# Mutating a minibinder against a Roadblock/LC7 protein

The target is a Roadblock/LC7 domain-containing protein from Actinomycetes.

Target sequence: MFKRRKQRDPQPARSARGGVFDGLRGQVLHLDPAADGMARTPSSSLVWGGMMETAHPNGTASLVCLRNGTTSLYTSTGGGIIGGGAHAAVVSANEAFLAELTAHATSMRPDTDESLPAEGRVVLRALTYDGPMIFEAAEDDLGYHRSVLSPVFHAAHEVITQLRLLDEHRSPDQ

Starting binder: MIEELIKELLEAIKEGKPEEINKALDKLVKAMKKAGDPDWFKLYPFFFSPDKEVLEKAVKILEEKYKYYKENR

The two are predicted to dock like this:
Amino acid sequence: MFKRRKQRDPQPARSARGGVFDGLRGQVLHLDPAADGMARTPSSSLVWGGMMETAHPNGTASLVCLRNGTTSLYTSTGGGIIGGGAHAAVVSANEAFLAELTAHATSMRPDTDESLPAEGRVVLRALTYDGPMIFEAAEDDLGYHRSVLSPVFHAAHEVITQLRLLDEHRSPDQ
Amino acid sequence: MIEELIKELLEAIKEGKPEEINKALDKLVKAMKKAGDPDWFKLYPFFFSPDKEVLEKAVKILEEKYKYYKENR
């Protein structure tokens, strides 16, 4: 069998997927929280959203969690999962991730570079009313509890766990 | 046990059925978290954009780790 996919015509679809990923990611990075029901009030936490971006050999995954319950995972190879406020476990994990970001925001720096992480690196972003904040580390350091933001990394991964459990039931052709 | 779950995952990857891969991977990750094994996080990015060849290599690295544990208890 010699169906080497190099010769297939998936390039337009892959370009469209790459363009969709970049577009969705860009919408989040430039989101005005006031326009999407997250206007700042005196009781608002500083953090209204958060992201974890993870690079691996086959592409990059961008997790997005917003205070309004919006919870999404996008991948640079196409596809995505949206788990909203209809699922308590996802809402709970989203809230815990944003709480961890808030608790560790003083260890982050102003975000002036929207670049995706290099392979083996992870970017954590706090979307705050005072501007976006960023932290970058080796995935191993975050995963093995060797980073000050390891708790944020693990909370983000709990969101991904809950999204994945939701995806297990997402097979619409029941 | 985790060794059995690794085998289940490798079989699911071999068959190429996404739903079965996701089920097996979820079981394995839950068991690894319960056992306190931090290597579970290396598996999650592959759920949503699986390059099956890359996932299989990652799982085989875990398989070799757990063979070592069994032989050197």

Every structure here is a computed model, and whether a mutation strengthens, weakens or preserves binding is predicted rather than measured.

## Round 1: D39G

Does the binder need D39, which hydrogen-bonds to and rests against the target's Y144? D39G is predicted to be tolerated. Glycine makes no lasting contact and the binder shifts, so that bond looks dispensable. The starting design remains the template, the best design so far, on which each round builds.

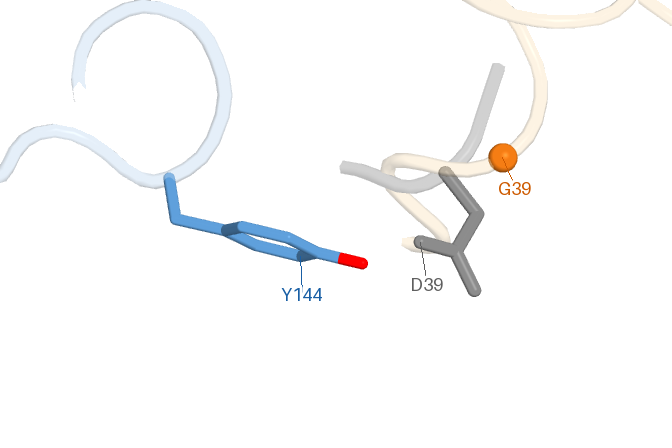
D39G beside the target's Y144, with the old side chain gray, the new one orange and target residues blue. Dashes in these pictures mark polar contacts in a single prediction; a bond that most other predictions lack is treated as absent in the text.

## Round 2: L25I

What if L25, which only grazes the target's R164 from the binder's second helix, becomes isoleucine? Computed binding goes down, and no reliable bound arrangement emerges. So faint a contact hardly explains this, though isoleucine's branching near the backbone may suit the helix less well.

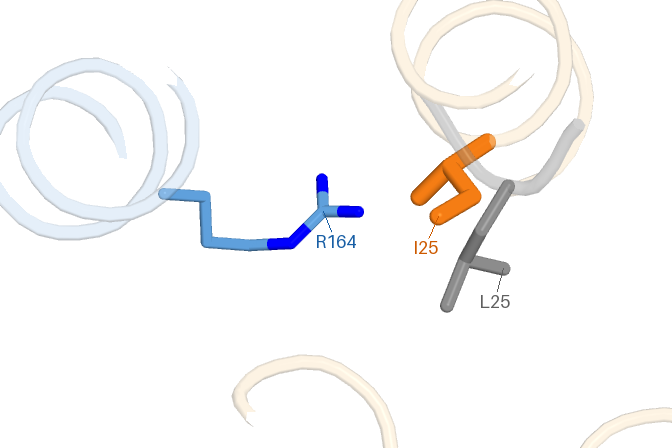
L25I near the target's R164.

## Round 3: K42F

Can phenylalanine replace K42, a third-helix residue that forms a salt bridge with the target's D140? Predicted affinity is about the same, and the template stays. The ring lies against E139 and the binder moves, gaining contacts with H56, G59 and R164 while losing some with Y144. These changes may offset one another.

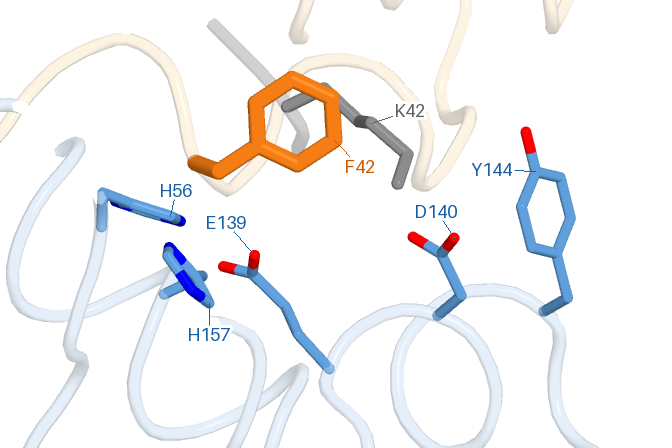
K42F with the target's H56, E139, D140, Y144 and H157.

## Round 4: F41K

The binder's F41 nestles among the target's E139, G143, Y144 and F153. How does lysine do there? F41K comes out behind in the prediction, with no dependable placement on the target. Despite the acidic E139 nearby, a flexible, charged chain is probably a poor substitute for a flat ring between aromatic neighbours.

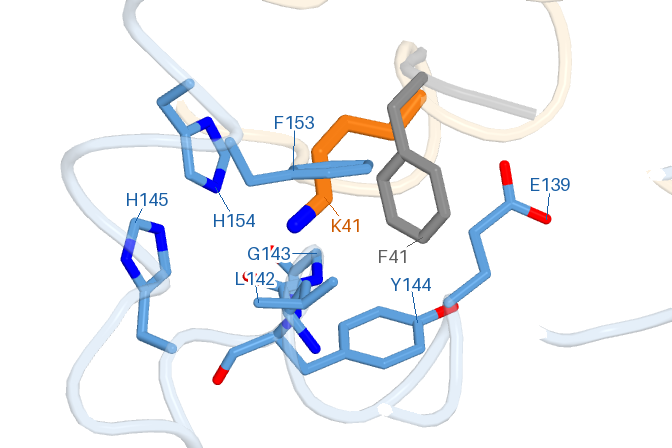
F41K overlaid on the target site around E139, G143, Y144 and F153.

## Round 5: P45G

What happens when P45, pressed against the target's H56 from the third helix, becomes glycine? Computed binding goes up sharply, and P45G becomes the template.

Glycine only brushes H56 and P57, but the binder resettles. Its F48 reaches H56, its N22 hydrogen-bonds to R164, and its Y44 trades I160 for R164. Removing the rigid proline ring may give the neighbours room to fit better.

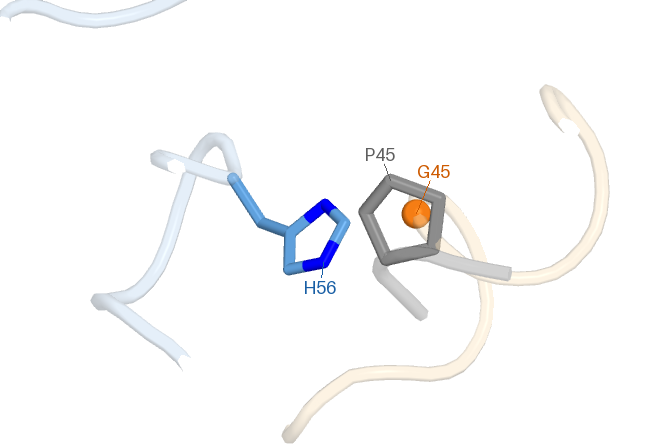
P45G overlaid beside the target's H56.

## Round 6: F41M/Y44F

In this template, F41 also touches the target's D140, while Y44 lies against H157 and R164. What do methionine at 41 and phenylalanine at 44 bring? Predicted affinity is much lower, and the complex cannot be modelled with confidence. Losing the ring at 41 is a plausible cause, but the missing hydroxyl at 44 could contribute.

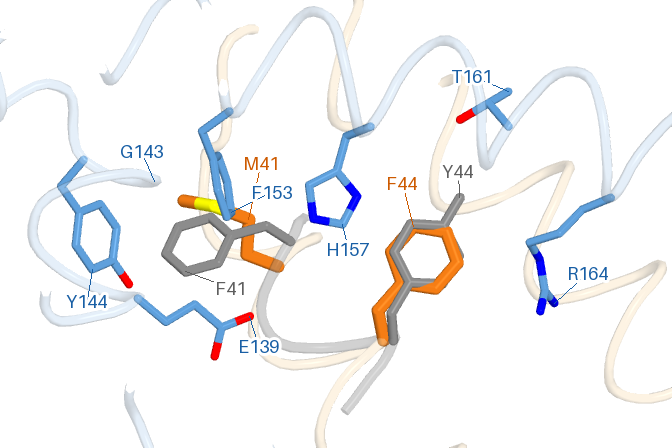
F41M/Y44F overlaid near the target's Y144, F153, H157 and R164.

## Round 7: F41K

Does lysine fare differently now that P45G is present and F41 touches the acidic D140 as well as E139? The mutation is predicted to be severely damaging, again leaving the binder's position uncertain. Any charge attraction apparently fails to repay the lost aromatic packing.

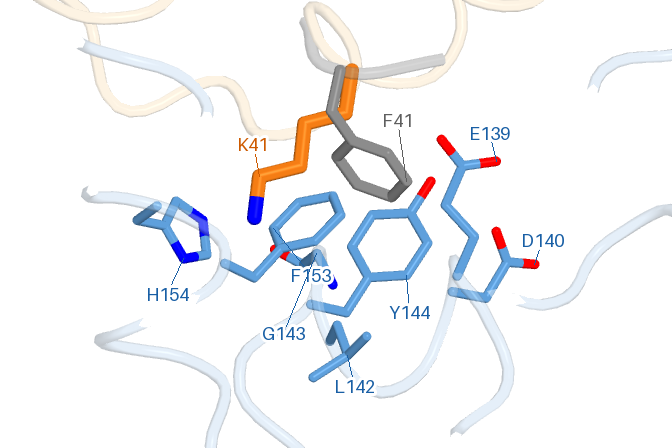
F41K overlaid among the target's E139, D140, Y144 and F153.

## Round 8: F41L/P50S

What about leucine in F41's site by Y144 and F153, plus serine for P50, a binder loop residue that skims the target's N58? The pair comes out far behind in the prediction, without a trustworthy bound model. Hydrophobicity alone may not suffice at 41, although a loosened loop could share the blame.

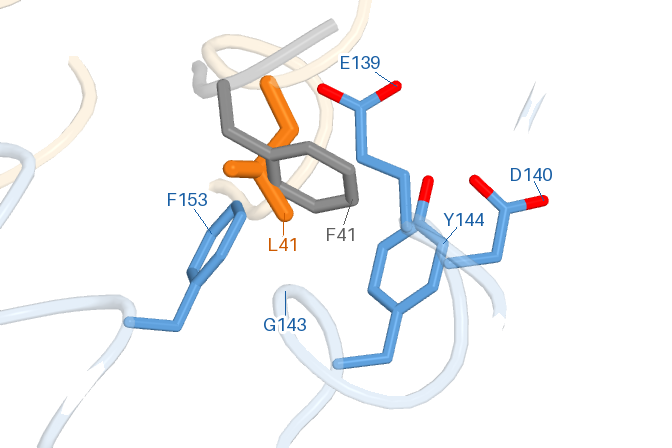
F41L overlaid among the target's E139, D140, G143, Y144 and F153.

## Round 9: N22A/F41Y

N22 hydrogen-bonds to the target's R164, and F41 sits against G143 and its neighbours. Can they become alanine and tyrosine? Computed binding goes down steeply, and no convincing complex forms. The added hydroxyl may not fit the site, but its effect cannot be separated from removing N22's side chain.

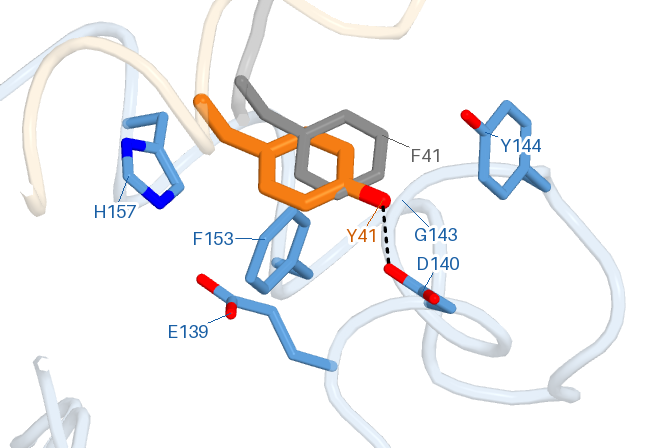
F41Y with the target's E139, G143, Y144, F153 and H157.

## Round 10: S49M/D51N

In the binder's loop, S49 hydrogen-bonds to the target's T77 and makes a backbone hydrogen bond with N58, which D51 just grazes. How does S49M/D51N fare? Predicted affinity is higher, and both mutations join the template.

M49 keeps the backbone bond and stretches across H56, N58, G59, T60, T75 and T77, while N51 stays marginal. The binder's Y44 also gains a hydrogen bond to T161. Broader packing may help, but so might removing the charge at 51.

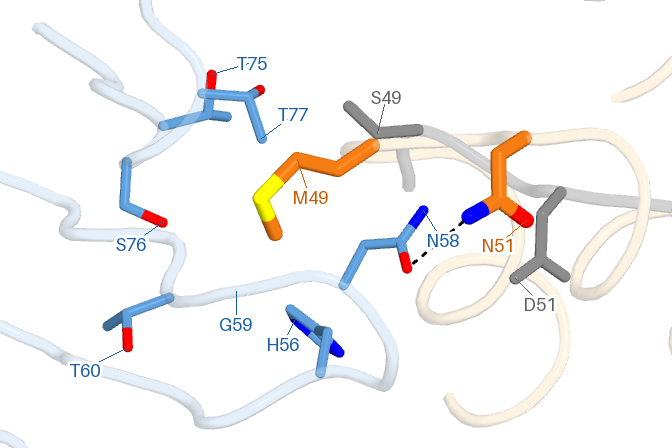
S49M/D51N with the target's H56, N58, G59, T60, T75 and T77.

## Round 11: E11K/W40Y

E11, in the first helix, has no regular target contact, whereas W40 leans on the target's H154 and H157. What do lysine and tyrosine do in their places? The variant comes out behind in the prediction and is dropped. Y40 keeps both histidine contacts and adds a hydrogen bond to H154, and K11 stays off the target, so the contacts do not account for the loss.

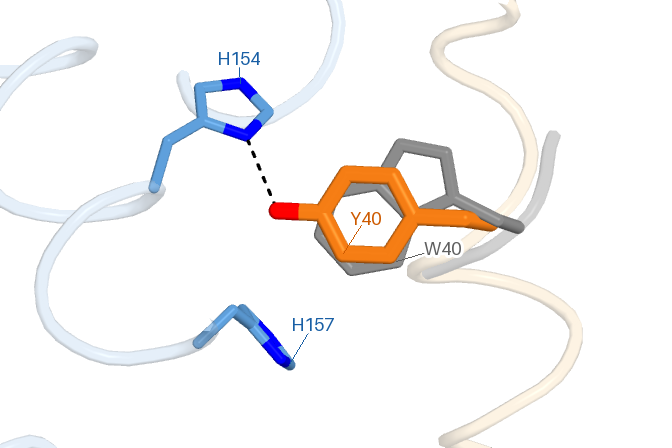
W40Y beside the target's H154 and H157.

## Round 12: K30V/F48L

What if K30, which has no steady partner on the target, becomes valine, while F48, lying against H56, L73 and I160, becomes leucine? The pair is predicted to be tolerated, leaving the template unchanged. V30 brushes T161 and L48 packs against R164 instead. Position 48 may be adaptable, or the two effects may cancel.

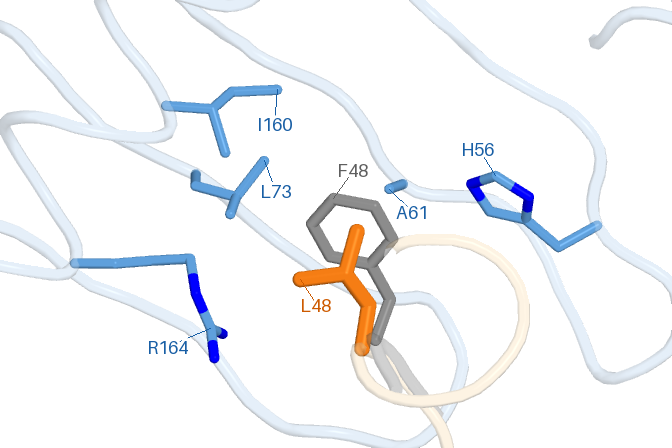
F48L with the target's H56, A61, L73, I160 and R164.

## Round 13: K30V/V54T

How does K30V do alongside threonine for V54, a fourth-helix residue resting on the target's P57? Computed binding goes up, and both are carried forward. V30 only grazes T161, T54 only grazes N58, and the binder's F48 loses L73. The contacts offer no clear explanation, and neither mutation can take sole credit.

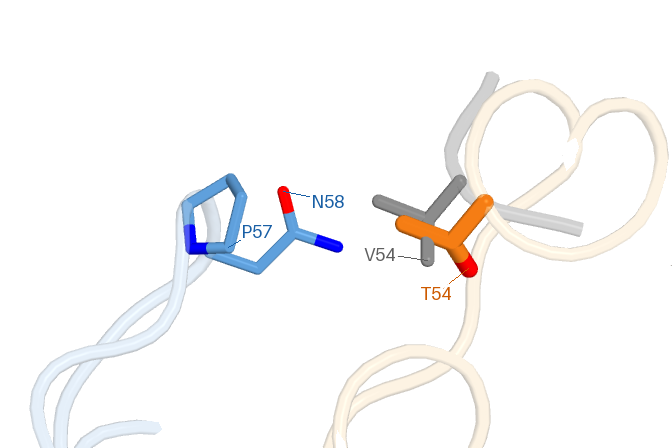
V54T near the target's P57 and N58.

## Round 14: D26H/N51H

D26 forms a salt bridge with the target's R164 but also sits near the like-charged E168, and N51 lightly touches N58. Would histidine suit both positions? Predicted affinity is far lower. H26 lies against T161 and L165, while H51 remains peripheral. The lost salt bridge is the likeliest cause, seemingly outweighing any relief from repulsion, though D26H is not tested alone.

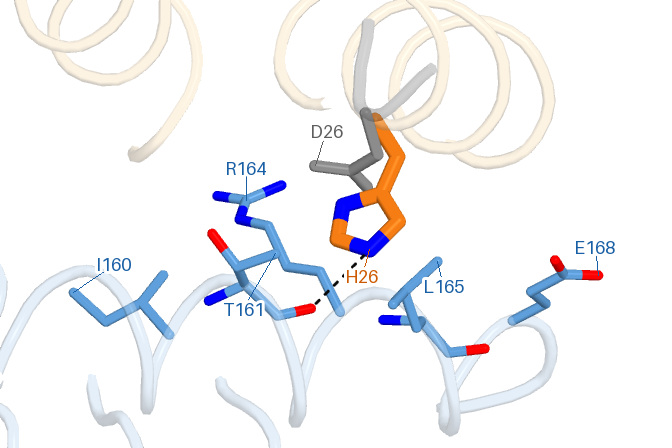
D26H with the target's T161, R164, L165 and E168.

## Round 15: W40Y/F46L

W40 still leans on the target's H154 and H157, and F46 now has no lasting target contact. What does W40Y/F46L do? It is predicted to be advantageous and becomes the template.

Y40 again hydrogen-bonds to H154, the binder's Y44 and F48 pick up H157, and L46 stays clear of the target. Since W40Y also appears in round 11's predicted loss, the accompanying mutation or the template evidently matters.

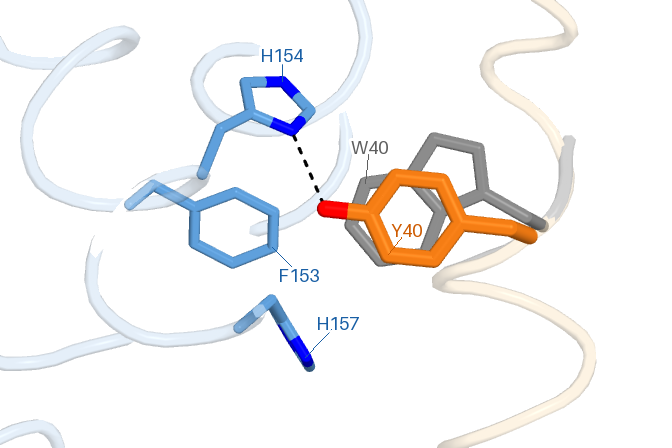
W40Y with the target's F153, H154 and H157.

## Round 16: M49S/T54S

M49 spans the target's surface from H56 to T77, and T54 skims N58. What if both become serine? Computed binding holds roughly level, and the template is retained. S49 keeps the backbone bond to N58 and regains its bond to T77, while S54 loses touch. Polar bonding may stand in for methionine's packing, which cautions against crediting M49 alone in round 10.

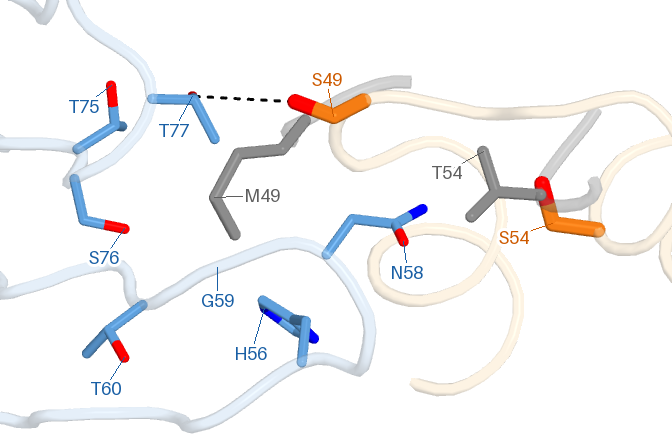
M49S/T54S with the target's H56, N58, T60, T75 and T77.

## Round 17: Y40S

Y40 covers the target's H154 and H157 and hydrogen-bonds to the former. Can serine, with a hydroxyl but no ring, do that job? Predicted affinity is lower, so tyrosine stays. S40 makes no persistent contact, and the binder's K33 and F48 both lose H157. Serine is probably too short to reach the histidines.

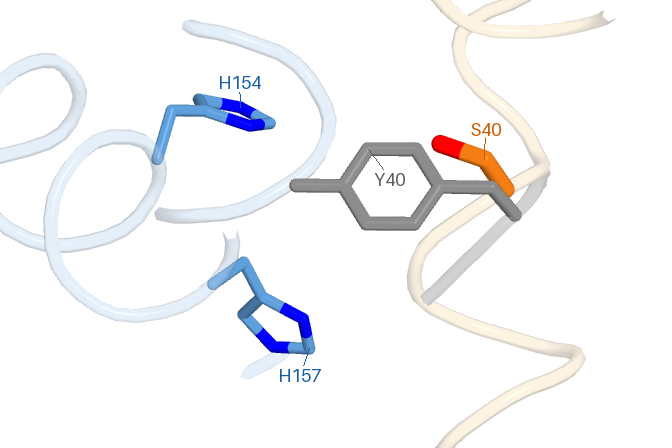
Y40S beside the target's H154 and H157.

## Round 18: Y44L

Y44 lies along the target's H157, T161 and R164, hydrogen-bonding to T161. Is leucine enough? Computed binding is essentially unchanged, and the template stands. L44 keeps only the R164 contact, suggesting that neither the ring nor its hydrogen bond is essential.

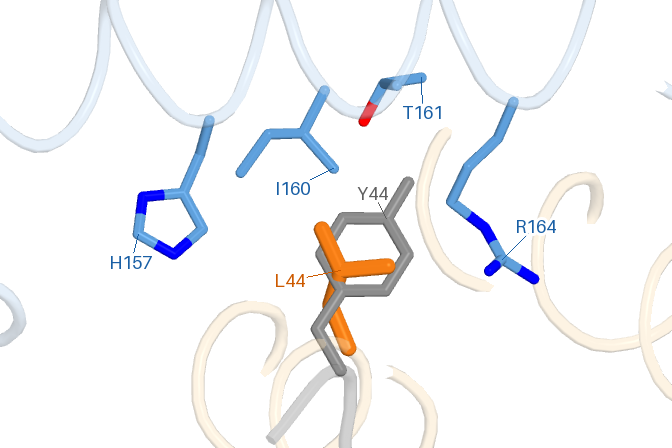
Y44L with the target's H157, I160, T161 and R164.

## What this target wants from a binder

The best design is the one from round 15, carrying K30V/W40Y/P45G/F46L/S49M/D51N/V54T. Its predicted affinity is far higher than the starting binder's, and its interface is modelled with confidence.

Final binder: MIEELIKELLEAIKEGKPEEINKALDKLVVAMKKAGDPDYFKLYGLFFMPNKETLEKAVKILEEKYKYYKENR

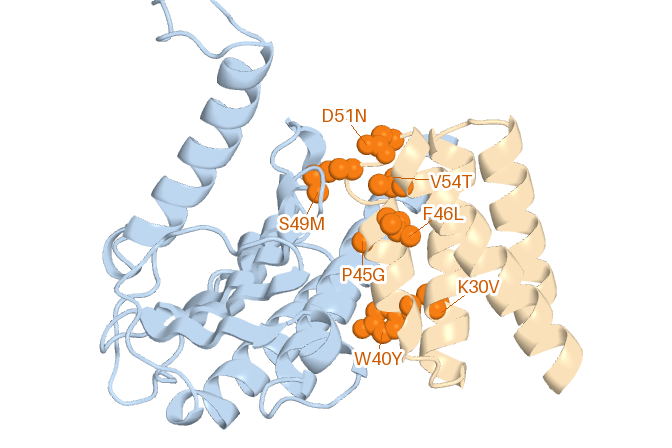
The final complex, with the target pale blue, the binder pale orange and side chains that differ from the start as orange spheres.

The predictions favor phenylalanine at binder position 41, against the target's G143, Y144 and F153. Every variant replacing it falls behind, though only lysine is tested alone. They also favor an aromatic residue at 40 to cover H154 and H157, and apparently aspartate at 26 to pair with R164. Glycine in place of proline at 45 gives the largest predicted gain.

At 49, methionine and serine both preserve the backbone bond to the target's N58. The binder's K33 bonds with H157, E158 and T161, but its importance is untested. Positions 39, 42, 44 and perhaps 48 look more forgiving.

The changes to avoid, by these predictions, are a positive charge at 41, serine at 40, isoleucine at 25 and probably anything that breaks the salt bridge between the binder's D26 and the target's R164.